# Changing a nanobody's interface with dihydroneopterin aldolase

The target, 7,8-dihydroneopterin aldolase from Verrucomicrobiota: MNDMIEINDLEVHFKVGVPDEERAVAQKLLITIRLYLDFEQAASTDDLNHTIDYYRLTRDLIEWGNHREWKLIETLASHIAEWVLRDFQPARVEIQIKKFILPDTQFVGVSIERSRQ

The starting binder, a 124-residue nanobody: EVQLVESGGGLVQPGGSLRLSCAASGFDFGVYLMSWVRQAPGKGLEWVAIIFTVRGATDYVDSVKGRFTISRDNAKKSLYLQMNSLRAEDTAVYYCARGGGIYSGDGSNGLGVRGQGTLVTVSS

The two are predicted to dock like this:
Amino acid sequence: MNDMIEINDLEVHFKVGVPDEERAVAQKLLITIRLYLDFEQAASTDDLNHTIDYYRLTRDLIEWGNHREWKLIETLASHIAEWVLRDFQPARVEIQIKKFILPDTQFVGVSIERSRQ
Amino acid sequence: EVQLVESGGGLVQPGGSLRLSCAASGFDFGVYLMSWVRQAPGKGLEWVAIIFTVRGATDYVDSVKGRFTISRDNAKKSLYLQMNSLRAEDTAVYYCARGGGIYSGDGSNGLGVRGQGTLVTVSS
């Protein structure tokens, strides 16, 4: 299916990085989340119970990440995908993370896709 | 007024178990991420476990994975921590917290809401 909800470039300030000095201070990341689900029931009922509550998702993500650290943004992306699949149960999720640590590029990013089993 | 009250701490031998409880009042409990954090003697705060809001996904600090279980009962406005296979290093004051619970005082996320704590002592 191709119906999806997109949360585009959610700004967060998380402690990430392999060097201890980089990870000691929260840095800006932009996180994009694409949630694939069939809209048919939501469209026929106009009922939040048949879709994904992206307000709760974004709030919970921000609160979770404000108290955790990750060395690799690959790990962060994987952990976000696992949590989203468990808690919100889309058929498929895509995660993109942009990191702005390098001075000679606009960003370094990772992109992953995960599906429900 | 927002209140969080922890209970269930005590003295326990290594390998033993305890169950901590937290009673919440004064807010819409079911719509908040809830956590347990702890402070060992002479140390800073450490997050222990987090439980999410929609289907109750959980996350744990590595040192307690497989031994501790966080749970919530939204009807009773209660948060729990089941602690099994306790070790001396688990000795701490344990706090129930709304949200992630560790960072407070800078004002950016408002995470000063926690209880008074309950002492867990793991000793032979």

The site is largely helical, with target aromatics W64, W83 and F88 among the charged R56, R59, D60, E63, R68 and D87. The nanobody meets it with its three binding loops, chiefly CDR2, and its framework residue W47. Numbering is sequential along each chain and follows no antibody scheme.

All structures and binding effects described here are computed, and none is measured. Each design is built on and compared with the template, the best design so far.

## Design 1: G100Q + G101V + L111Q

Modelled with the target, this variant is seemingly a far weaker binder. In the template's CDR3, G100 and G101 graze target H67, while L111 has no lasting contact. Larger side chains may crowd the loop, but the variant cannot be placed reliably, so the cause is unclear.

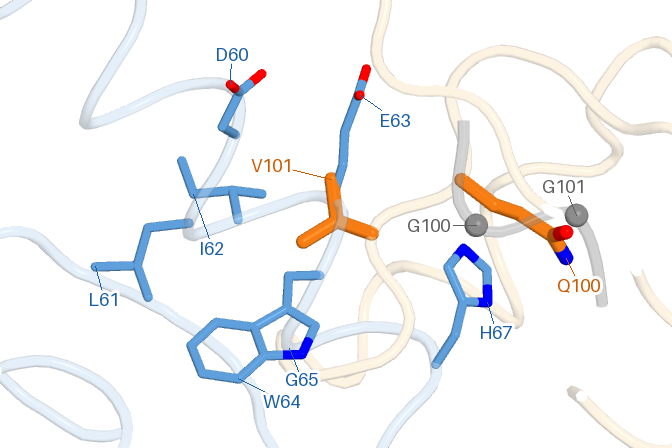
G100Q + G101V overlaid on the template's pose near target E63, W64 and H67, with old side chains gray, new ones orange and target residues blue. Dashes in these pictures mark polar contacts in a single prediction; the discussion ignores those that don't recur across predictions.

## Design 2: V31F + D59K

This pair appears in the model to impair binding severely. In the template, V31 of CDR1 rests against target R56, and D59 of CDR2 hydrogen-bonds to target W64 and forms a salt bridge with R68. No dependable pose emerges. Lysine plausibly repels that arginine, though the bulky phenylalanine may also contribute.

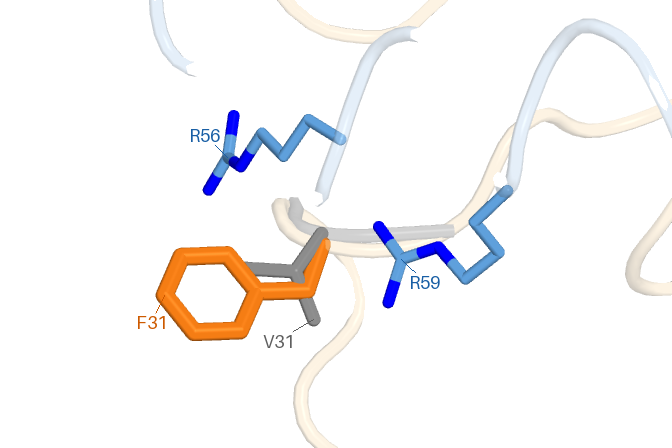
V31F overlaid on the template's pose beside target R56 and R59.

## Design 3: D59W + G100Q + N109R

What these changes do to predicted binding is reduce it sharply, leaving the binder's position uncertain. Tryptophan removes the charge that pairs with target R68, while the CDR3 changes enlarge G100, at the interface's edge, and N109, which has no stable contact. The lost salt bridge is again a suspect, as is the repeated G100Q.

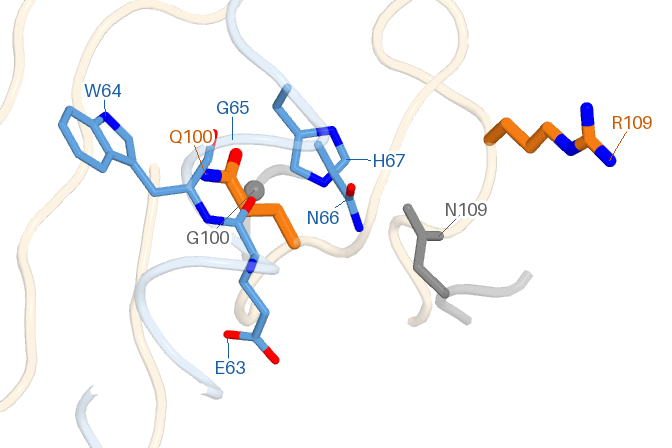
G100Q + N109R overlaid on the template's pose near target E63, N66 and H67.

## Design 4: T53S + G100D + N109Y

Predicted target engagement improves, and this design becomes the template. In CDR2, S53 keeps threonine's hydrogen bond to target D60 and adds backbone bonds to R56 and D60, perhaps because losing a methyl group lets the loop settle closer. In CDR3, D100 grazes target R59 and E63, and Y109 gains contact with target H67. Binder G30 and G101 gain backbone bonds, while V54 and G56 lose theirs. No single change can be credited.

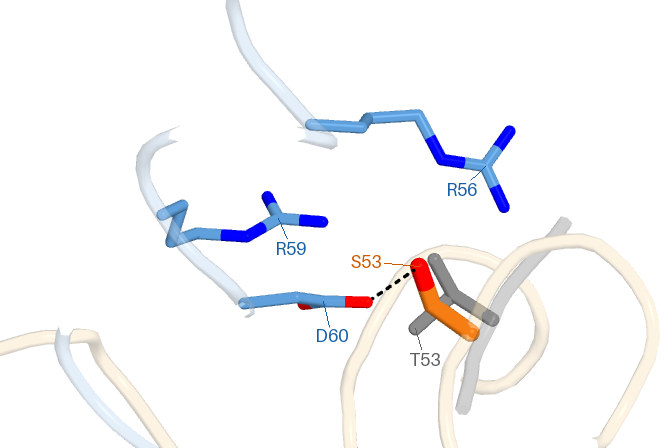
T53S beside target R56, R59 and D60.

## Design 5: F52Y

The modelled F52Y variant is seemingly a much weaker binder, with no reliable pose. F52 in CDR2 lies against target D60, W64 and W83. Tyrosine adds only a hydroxyl, which suggests that this largely aromatic pocket lacks either room or a suitable partner for it.

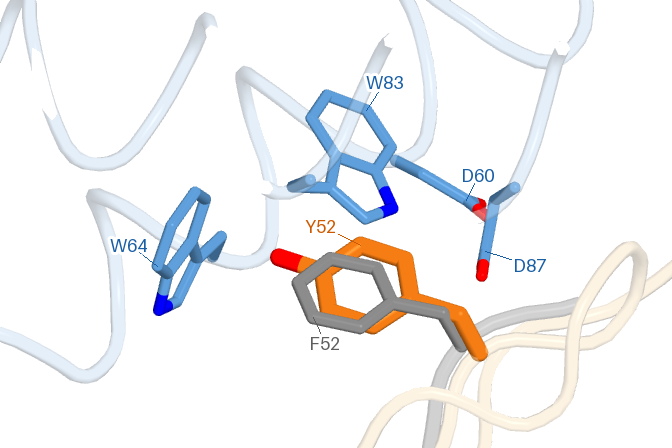
F52Y overlaid on the template's pose among target D60, W64, W83 and D87.

## Design 6: L33D + R55S

These changes appear to impair modelled binding greatly. L33 in CDR1 normally lies against target D60 and E63, while R55 in CDR2 hydrogen-bonds to target D87 and Q89. The new contacts are uncertain, but an aspartate beside two acids is probably repelled, and serine lacks arginine's reach.

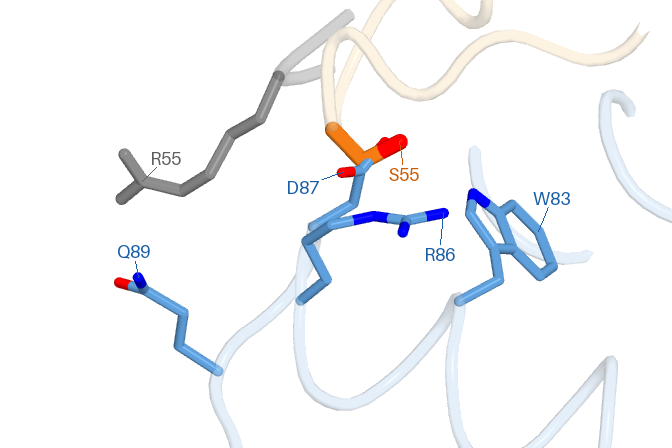
R55S overlaid on the template's pose near target R86, D87 and Q89.

## Design 7: A57S + Y103M

What this pair does to predicted binding is improve it, and both changes join the template. In CDR2, A57 offers a backbone bond to target D87, whereas serine's hydroxyl bonds to both R86 and D87. In CDR3, Y103 contacts target H13 and A26, whereas the flexible methionine lies along strand residues E11 and H13. Either change could account for the gain.

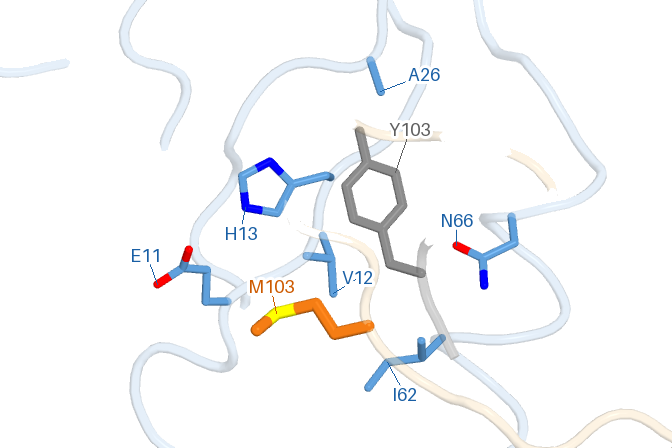
Y103M near target E11, V12, H13 and A26.

## Design 8: G101K

Predicted engagement is comparable to the template's, and G101 stays. Lysine loses this CDR3 position's backbone bonds to target R59 and E63 and only brushes I62 and E63. New hydrogen bonds elsewhere, including one from binder S35 to target H67, may compensate.

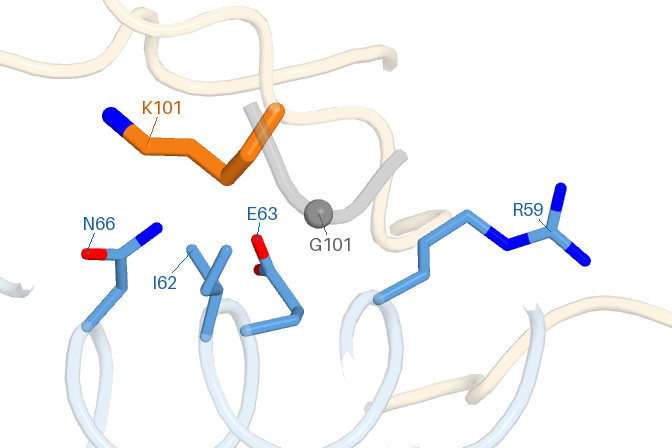
G101K near target R59, I62, E63 and N66.

## Design 9: Y109G

Modelled in the complex, Y109G is seemingly a stronger binder and becomes the template. The CDR3 tyrosine lies against target K15, N66 and H67 and bonds to the backbone of N66, whereas glycine merely brushes N66. The contacts do not explain the gain, though the loop may be less strained.

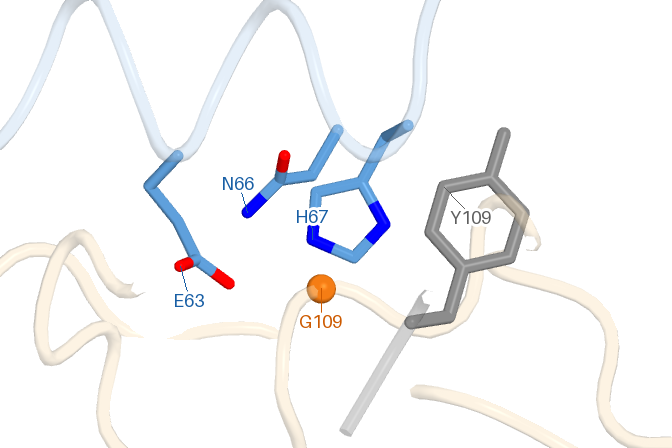
Y109G near target E63, N66 and H67, with the old binder overlaid on the new pose.

## Design 10: S53K + G110L

This pair appears in the model to impair binding severely. K53 touches target F88 but loses serine's bonds to R56 and D60, and its CDR2 neighbours V54 and R55 lose packing contacts. In CDR3, L110 gives up glycine's slight contact with target N66. The long lysine probably displaces CDR2, although its effect is not isolated.

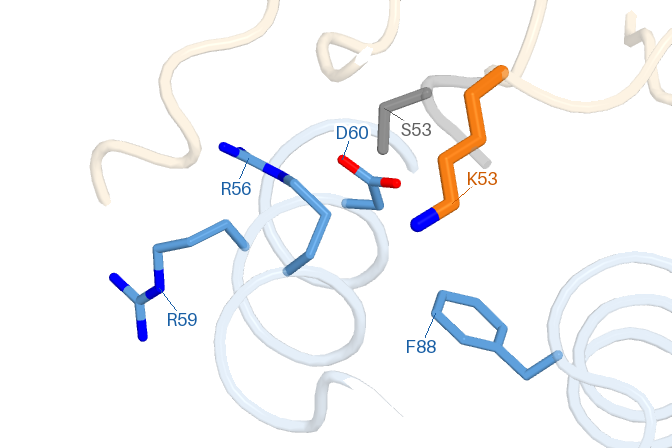
S53K near target R56, R59, D60 and F88.

## Design 11: G99S + M103Y + G107D

These CDR3 changes reduce predicted binding sharply. Where the glycines hardly meet the target, S99 hydrogen-bonds to target E63 and D107 forms a salt bridge with target K15. However, Y103 keeps only H13 of methionine's contacts with target E11, V12, H13 and I62. The added polar bonds may not repay the lost packing or glycine flexibility.

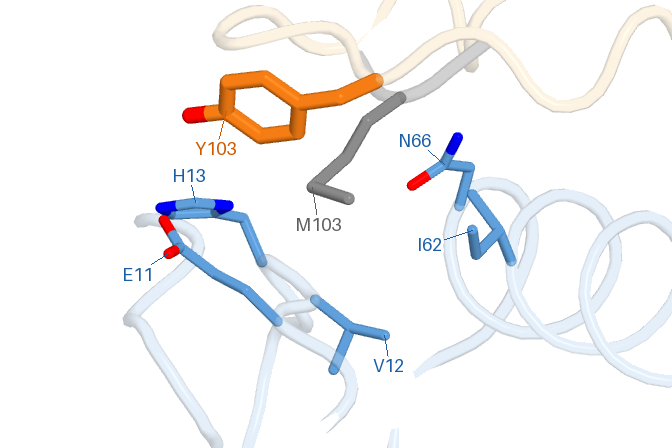
M103Y beside target E11, V12, H13 and I62.

## Design 12: R55N + G109H

Computed engagement is about the same, so the template stands. In CDR2, the shorter N55 keeps contact with target D87 but loses Q89. In CDR3, H109 brushes target N66 just as glycine does. Both positions seem to allow some variation.

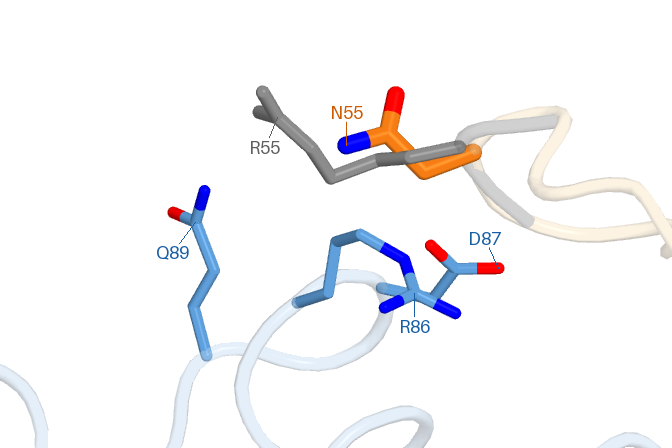
R55N beside target R86, D87 and Q89.

## Design 13: L33G + G56T + S57A

The modelled variant is seemingly a far weaker binder and has no trustworthy pose. CDR1 loses the leucine that covers target D60 and E63. CDR2 loses the hydroxyl that bonds to target R86 and D87, and gains a branched side chain next door. Because earlier templates accommodate A57, L33G and G56T are the likelier causes.

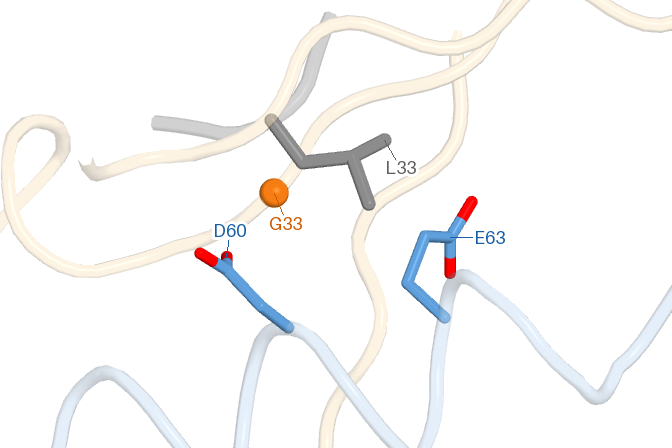
L33G beside target D60 and E63.

## Design 14: S53Q

This single change appears to impair modelled binding. Glutamine still hydrogen-bonds to target D60, but the backbone bonds to R56 and D60 disappear, and binder V54 loses contact with target F88. As with lysine, a long side chain here probably holds CDR2 away from the helix.

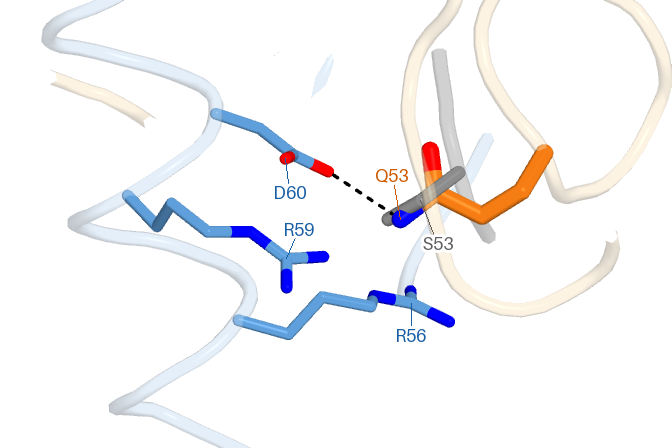
S53Q beside target R56, R59 and D60.

## Design 15: G105S

What G105S does to predicted binding is essentially nothing, and it is not kept. This CDR3 position trades a glancing contact with target A26 for one with H13, while binder M103 loses contact with target V12. Position 105 seems peripheral.

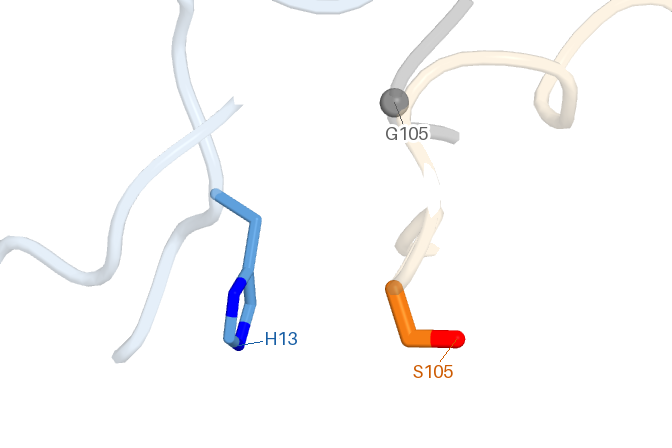
G105S near target H13, with the old binder overlaid on the new pose.

## T53S + A57S + G100D + Y103M + N109G

Design 9 carries these changes and is the best overall, with a confidently modelled interface and far better predicted binding than the start.

Its sequence: EVQLVESGGGLVQPGGSLRLSCAASGFDFGVYLMSWVRQAPGKGLEWVAIIFSVRGSTDYVDSVKGRFTISRDNAKKSLYLQMNSLRAEDTAVYYCARGDGIMSGDGSGGLGVRGQGTLVTVSS

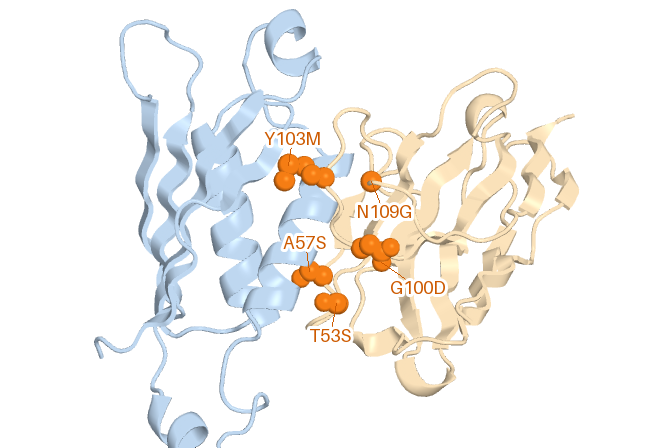
The final complex, with the target pale blue, the binder pale orange and side chains that differ from the start as orange spheres.

## What this target wants from a binder

The predictions favor an interface centred on CDR2. Binder F52 sits against target W64 and W83, supported by the hydrophobic I50 and V54. Small hydroxyl side chains at binder positions 53 and 57 bond to target D60 and to R86 and D87, respectively, and an acid at binder position 59 pairs with target R68. Around this core, the models favor nonpolar packing from binder V31, L33 and W47, a flexible methionine at 103 against the target strand, and glycine over tyrosine at 109.

The single changes argue most directly against a hydroxyl on binder F52 or a long side chain at 53. The combined changes suggest, less certainly, that replacing binder L33 or D59, or putting glutamine at 100, is also best avoided. Extra contacts from CDR3 do not by themselves improve predicted binding.